A nanobody against a TfoX N-terminal domain protein

The target is a TfoX N-terminal domain-containing protein from Nocardioidaceae. The site is mostly helical, with leucine, tryptophan and valine side chains set among arginines and acidic residues.

Target sequence: MAYDVELADRIRDVLETTDDLDVPSEVVEKQMFGGLGFLVGGHMAVAAGSRGDLMVRVDPDRAPELLALAHVEPMVMSGRPAEGWLRVAAEGCLEVDDLRRWVEVGLERVRQLPPKPGKG

Starting nanobody: QVQLVESGGGSVQAGGSLRLSCAASGQPFVQYNYGWFRQAPGKEREGVAALERITRRTYYADSVKGRFTVSLDNAKNTVYLQMNSLKPEDTALYYCAAVTIGRFKKLSPSKYSYWGQGTQVTVSA

The two are predicted to dock like this:
């Protein structure tokens, strides 16, 4: 499996019950190498990894604080850290409240991103 | 064990401002969520303000919303409560409290595991 199917189901449940979605927009799922991305308004907020790990989009200014937490590490893409992304190990997402908090972080970050350019 | 020491309490006239500080030590500051609580004589201890570290969400009792602001300074291992437009009803012993990230339940005092000794705030008419 390219991603953890049970984690993906759990993310769908959190997204359906999260009160802080500003727009009742369709959540688009995009299978990618090594995971399943969840996009809101064209921006990926989180992704389910293959080993129960969660990839979370974050404000880069917050990364040093969040990296000090247990089970949190830099997300590495193409051999280098991906700015504005963290990897949360499965142990950090076991409880529903833990998963919800991280999904909310990703959603809040996406709300802060500038609108996609109209010129494509 | 995390140890918490409040400071910044005192007496002030209604309409005034105070800033409470809570210095944390003994355990890594970033591994806890923090809240402010208060207890007036003859009343139950109540939640005043809390900040959930991971989400940066803040929670306030209705009676202080818009007047009080909770914040963190990670470099100083300190939690603050900025109290503006103080009222006599805000007179109480104010406590700082800590709870592990996974056990955070907003303003519920029974969920917080570590407590300071409190600092008195007295607001005169």
């Amino acid at each position: 499996m390219a991603y953890d199917v049970e984690l993906a189901d759990r993310i769908r449940d959190v997204l359906e019950t999260t009160d802080d979605l500003d727009v009742p927009s369709e959540v688009v799922e995009k299978q990618m190498f090594g995971g399943l991305g969840f996009l809101v308004g064209g921006h990926m907020a989180v992704a389910a990894g293959s080993r129960g790990d969660l990839m979370v989009r974050v404000d880069p200014d917050r990364a040093p604080e969040l990296l000090a937490l247990a089970h949190v590490e830099p997300m590495v893409m193409s051999g280098r850290p991906a700015e504005g992304w963290l990897r949360v190990a499965a142990e950090g997402c076991l409880e529903v409240d833990d998963l919800r908090r991280w999904v909310e972080v990703g959603l809040e970050r996406v709300r802060q991103l500038p609108p996609k350019p109209g010129k494509g | 064990q995390v140890q918490l020491v409040e400071s910044g309490g005192g007496s002030v006239q209604a309409g005034g401002s105070l800033r409470l500080s809570c210095a944390a030590s003994g355990q890594p500051f970033v591994q806890y969520n923090y809240g402010w609580f208060r207890q007036a004589p003859g009343k139950e201890r109540e939640g005043v303000a809390a900040l959930e570290r991971i989400t940066r969400r803040t929670y306030y009792a209705d009676s202080v919303k818009g007047r009080f602001t909770v914040s963190l300074d990670n470099a100083k291992n300190t939690v603050y409560l900025q109290m503006n437009s103080l009222k006599p009803e805000d007179t109480a012993l104010y406590y700082c409290a800590a709870v592990t990230i996974g056990r955070f339940k907003k303003l519920s005092p029974s969920k917080y595991s570590y407590w300071g000794q409190g600092t008195q705030v007295t607001v005169s008419a």

Numbering runs sequentially along each chain, without an antibody scheme. All structures and outcomes here are computed, and none was measured.

The starting nanobody binds mainly through CDR2, from Glu52 to Arg57. This stretch meets target Arg62, Glu65, Arg101, Trp102 and Glu104 on helices, and target Leu69 in a loop. Each design is made from the best one so far, the parent sequence.

Design 1 is R53Q/G102L. Arg53 forms a salt bridge with target Glu65 and a backbone hydrogen bond to target Arg62, while Gly102 in CDR3 grazes target Asp98 and Arg101. Predicted binding trails far behind that of the parent sequence. No reliable pose emerges; the lost charge or the added bulk could be responsible.

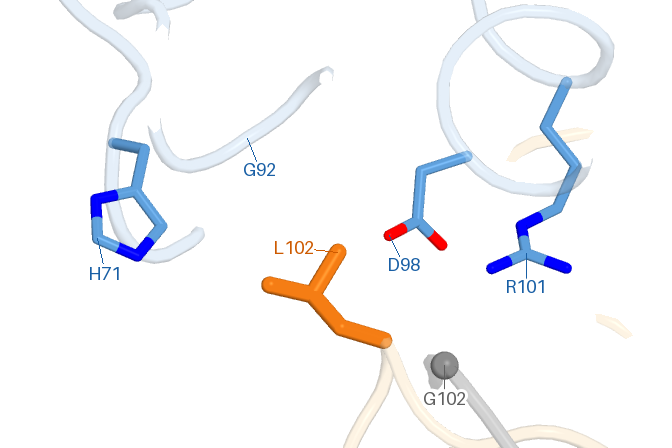
G102L is shown with target His71, Gly92, Asp98 and Arg101, with the old side chain gray, the new one orange and target residues blue. These views use one predicted model apiece and draw its polar contacts as dashes; only those that persist from model to model count as bonds in the text.

Design 2 is T100S/P109V, at two CDR3 positions with no lasting target contact. The modelled interaction gains strength, and this becomes the parent sequence. Neither new residue engages the target, so contacts do not explain the gain.

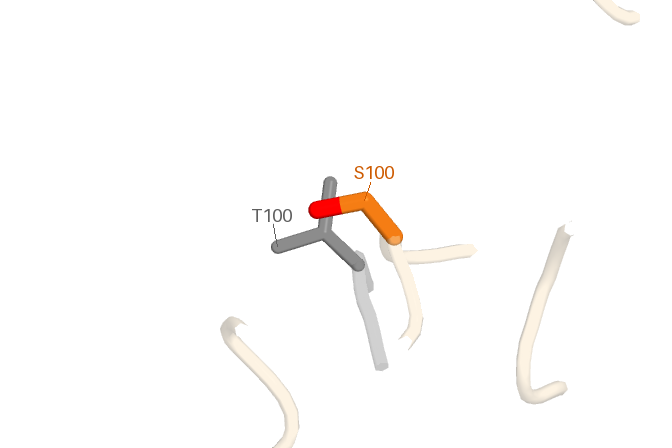
T100S is shown, with no target residue near enough to draw.

Design 3 is T55Y/R56K. Thr55 rests against target Arg101 and Glu104, and Arg56 lies along target Arg62, despite their like charges, while pairing with target Glu65. The predicted association is far weaker than in the parent sequence. The binder cannot be placed with confidence. Tyrosine may be too large here, or lysine may not reproduce the flat, charged tip of arginine.

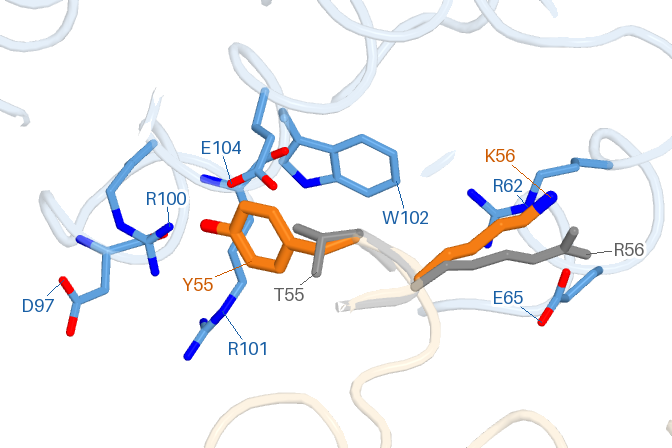
T55Y/R56K is laid onto the earlier design's pose, near target Arg62, Glu65, Arg101 and Glu104.

Design 4 is I101F. Ile101 in CDR3 makes a hydrophobic contact with target Leu69. Computed binding falls far short of the parent sequence's. There is no dependable pose to inspect, but a rigid ring may fit this spot less well than a branched aliphatic chain.

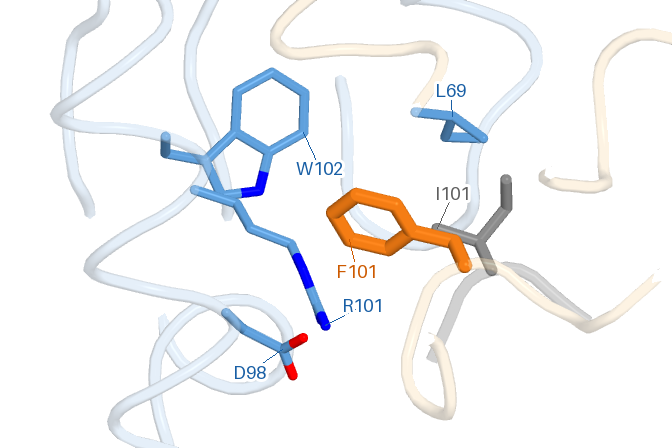
I101F is shown with target Leu69, Asp98, Arg101 and Trp102.

Design 5 is I54T/R56T. Ile54 nestles against target Leu69, Arg101 and Trp102, its backbone hydrogen-bonded to target Arg62, and Arg56 pairs with target Glu65. The modelled interaction loses much of its strength. The pose is uncertain. Threonine offers less hydrophobic surface at 54 and no charge at 56, and either loss could matter.

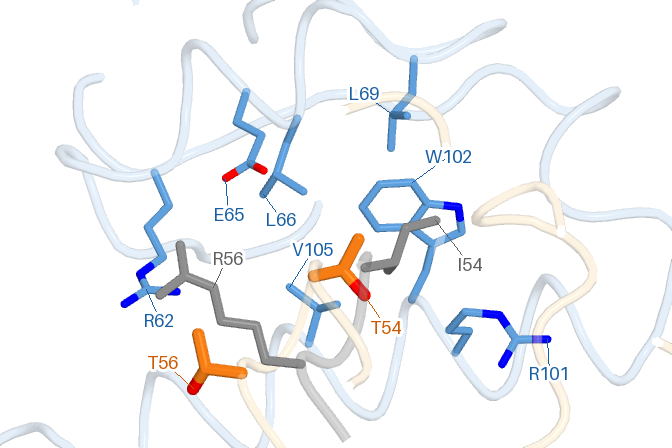
I54T/R56T is shown with target residues including Arg62, Glu65, Leu69 and Trp102.

Design 6 is K105T. Lys105 in CDR3 forms a salt bridge with target Asp97. The predicted association is about as strong as in the parent sequence, which is retained. Thr105 makes no steady contact, suggesting that the bridge contributes little.

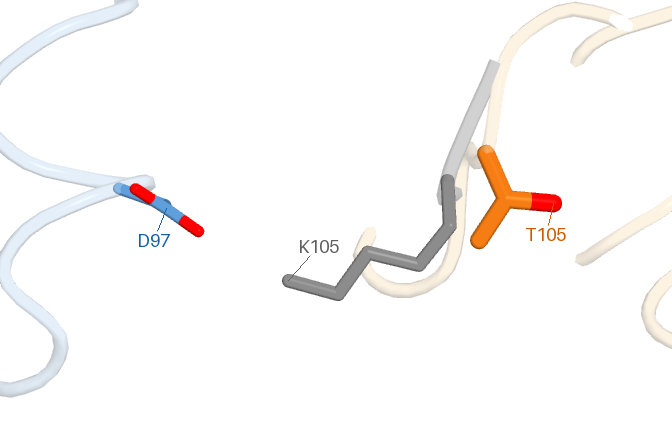
K105T is shown with target Asp97.

Design 7 is V30S/E52Y/R57I. Val30 in CDR1 touches target Glu65, Glu52 pairs with target Arg101, and Arg57 pairs with target Glu104 while hydrogen-bonding to the backbone of target Asp20. Predicted binding lags far behind the parent sequence's. No convincing complex forms. Removing both charged partners is a plausible cause, though the edits cannot be separated.

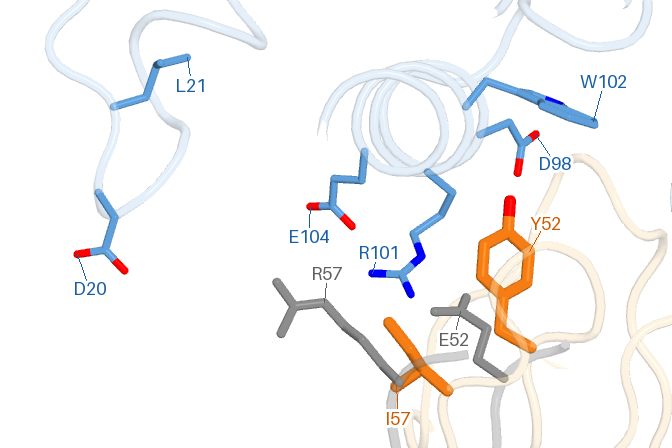
E52Y/R57I is shown with target residues including Asp20, Arg101 and Glu104.

Design 8 is R53E, reversing the charge of a residue paired with target Glu65. The computed interaction loses strength against the parent sequence. Glu53 finds a salt bridge with target Arg62, but loses the backbone hydrogen bond and sits near the like charge of target Glu65. Ile54 trades target Leu69 for Leu66, Val30 picks up target Leu69, and Glu52 approaches target Glu104. Repulsion and shifted packing probably outweigh the new bridge.

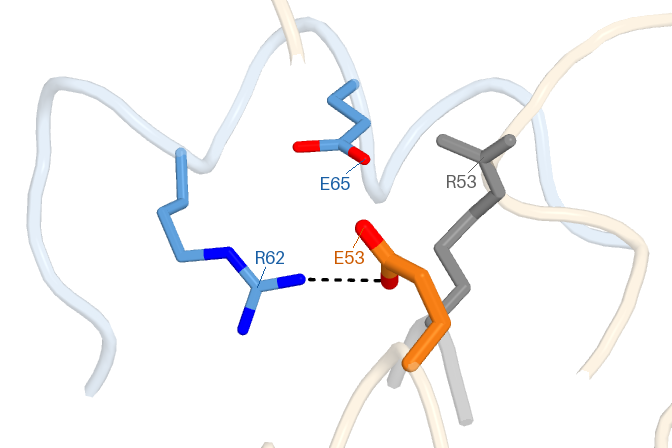
R53E is shown with target Arg62 and Glu65.

Design 9 is R53Q/S108G/V109P. Arg53 engages target Arg62 and Glu65, whereas the two CDR3 residues have no steady partner. The predicted association is much weaker than in the parent sequence. The pose is unresolved, as in design 1. Their shared R53Q is the natural suspect, but this design also undoes an edit from design 2.

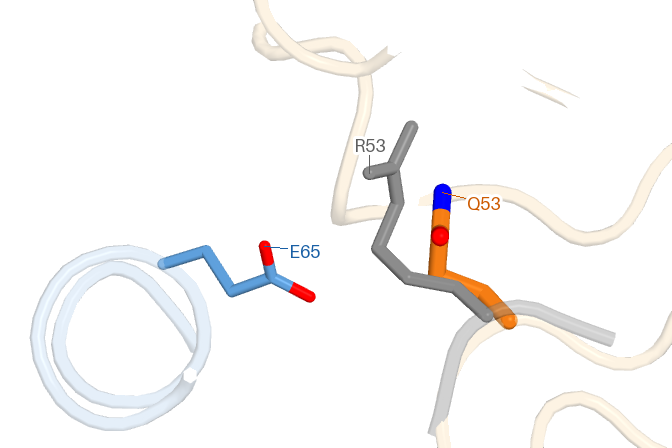
R53Q is shown with target Glu65.

Design 10 is S113D, at a CDR3 position without a persistent target contact. Predicted binding surpasses that of the parent sequence, and the edit is carried forward. Asp113 has no steady partner either, so any effect is presumably indirect.

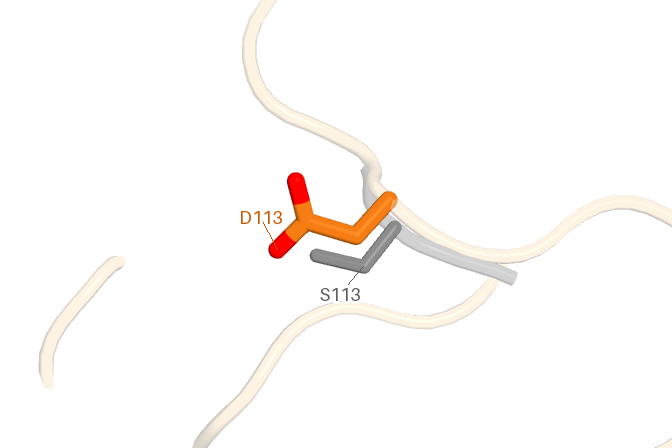
S113D is shown, with no target residue within drawing range.

Design 11 applies I101F to the new parent sequence, where Ile101 still leans on target Leu69. The modelled interaction weakens greatly. Again no trustworthy pose results, consistent with a poor fit for the ring.

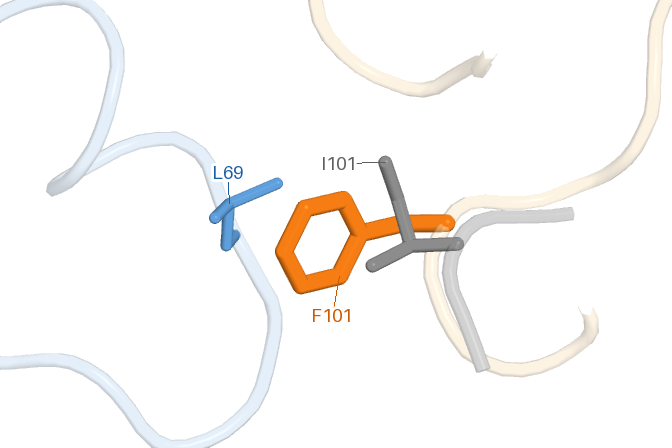
I101F is shown with target Leu69.

Design 12 is N33D/R57N/K105S. Asn33 in CDR1 has no steady contact, Arg57 touches target Asp20 and pairs with target Glu104, and Lys105 pairs with target Asp97. The predicted association is stronger, and this becomes the parent sequence. Asn57 hydrogen-bonds to target Glu104, Asp33 and Ser105 make no lasting contact, and Ile54 leaves target Arg101. Both salt bridges appear dispensable, although no single edit can take credit for the gain.

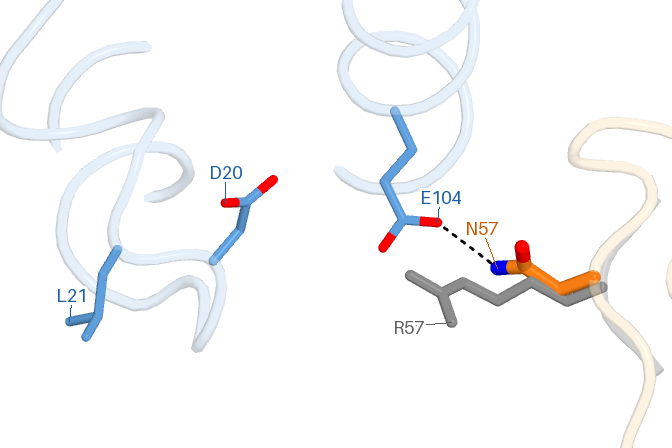
R57N is shown with target Asp20, Leu21 and Glu104.

Design 13 is I101F/S108D/K111G, all in CDR3. Of these residues, only Ile101 has a steady contact, with target Leu69. Computed binding falls far below the parent sequence's. Phe101 keeps that contact, Asp108 and Gly111 make none, and Ile54 adds target Leu66 and Arg101. Extra contacts evidently need not mean a better fit.

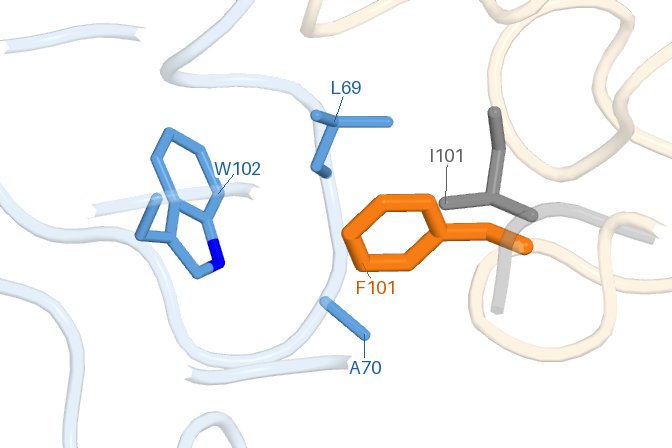
I101F is shown with target Leu69, Ala70 and Trp102.

Design 14 is I101F alone, at the same contact with target Leu69. The predicted interaction loses a great deal of strength. Phe101 touches target Leu69, while Ile54 loses it and gains target Leu66 and Arg101. This edit is sufficient for a large loss, perhaps because the ring disturbs how CDR2 sits.

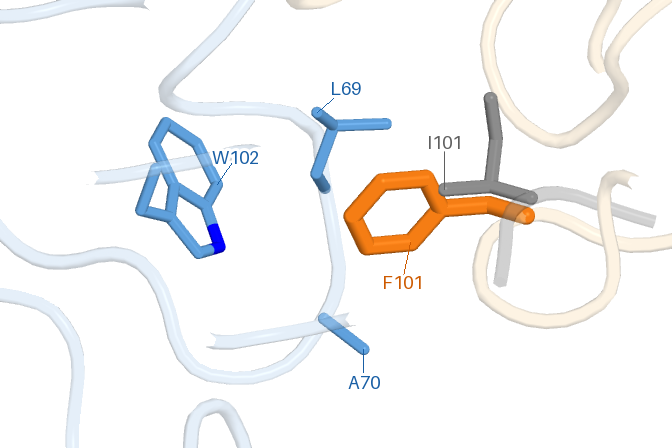
I101F is shown beside target Leu69, Ala70 and Trp102.

Design 15 is I101F/S108D, changing the isoleucine against target Leu69 and a serine with no steady partner. The modelled association is far weaker than in the parent sequence. Phe101 meets target Leu69, Ile54 exchanges that contact for target Arg101 and Val105, and Asp108 stays unengaged. Phenylalanine is again the likely cause.

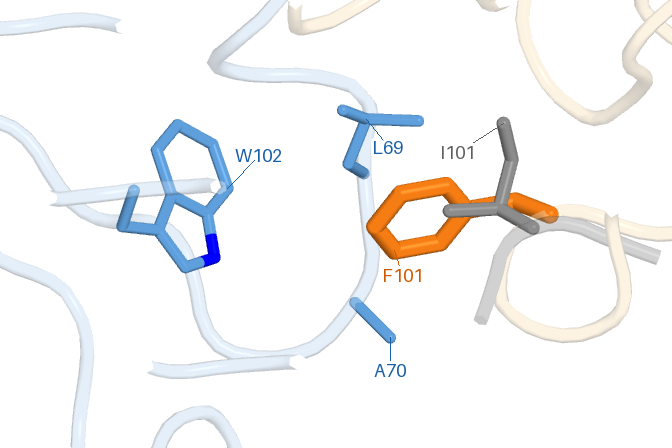
I101F is shown near target Leu69, Ala70 and Trp102.

Design 16 is E52Y/I54S. Glu52 forms a salt bridge with target Arg101, and Ile54 sits against target Leu69 and Trp102. Predicted binding trails the parent sequence's by a wide margin. No pose is well defined. Losing either the charge pair or the hydrophobic contact could account for this.

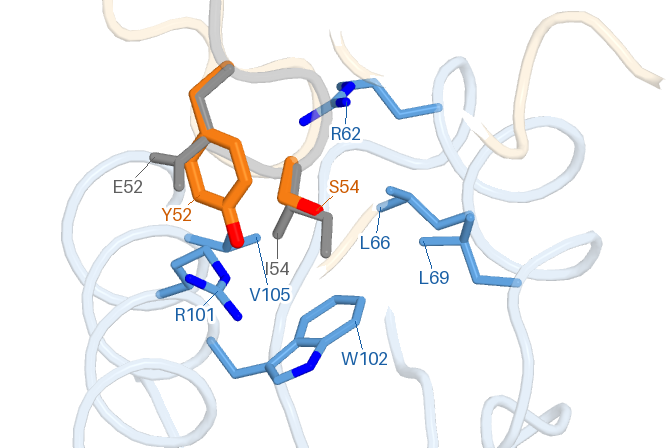
E52Y/I54S is laid onto the earlier design's pose, near target Arg62, Leu69, Arg101 and Trp102.

Design 17 is N57R/I101F/R103K. Asn57 hydrogen-bonds to target Glu104, Ile101 touches target Leu69, and Arg103 in CDR3 has no steady contact. The computed interaction weakens sharply against the parent sequence. Arg57 forms salt bridges with target Asp20 and Glu104, Lys103 stays unengaged, and Phe101 and Ile54 pack as in design 15. The new bridges apparently cannot offset the phenylalanine.

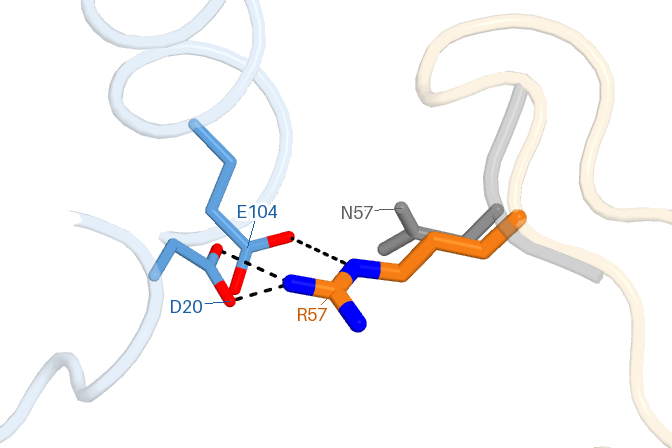
N57R is shown with target Asp20 and Glu104.

The best overall is design 12, which carries N33D/R57N/T100S/K105S/P109V/S113D relative to the start. It is predicted to bind far better than the starting nanobody, and its interface is modelled with confidence.

Final sequence: QVQLVESGGGSVQAGGSLRLSCAASGQPFVQYDYGWFRQAPGKEREGVAALERITRNTYYADSVKGRFTVSLDNAKNTVYLQMNSLKPEDTALYYCAAVSIGRFSKLSVSKYDYWGQGTQVTVSA

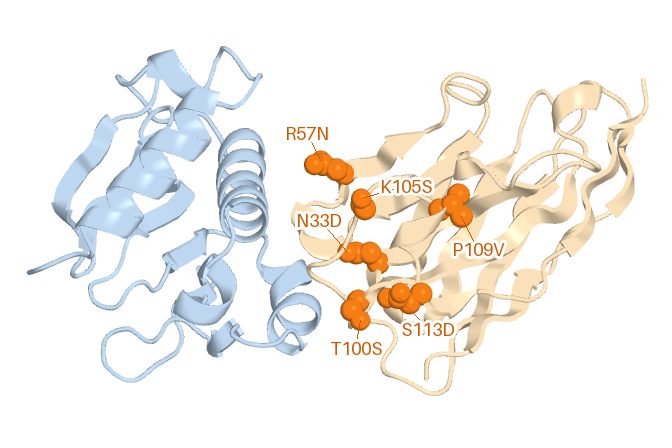
The whole final complex is shown with the target pale blue, the binder pale orange and side chains that differ from the start as orange spheres.

The predictions favor a binder with aliphatic side chains on the target's hydrophobic patch and complementary charges around it. Ile54 covers target Leu69 and Trp102, and Ile101 joins it on target Leu69. Acidic Glu52 pairs with target Arg101, basic Arg53 and Arg56 pair with target Glu65, and framework Asn74 hydrogen-bonds to the same glutamate. Small Thr55 fits against target Arg101 and Glu104, and a neutral hydrogen-bonding residue suffices at binder position 57. The preferences at binder positions 52, 54, 55 and 56 are less certain, since they rest on combined edits.

The predictions argue most clearly against phenylalanine at binder position 101 and glutamate at 53, and every design that alters residues 52 to 56 fares worse. They favor keeping that stretch and Ile101 intact, while varying positions 57 and 105 and loop residues outside the interface.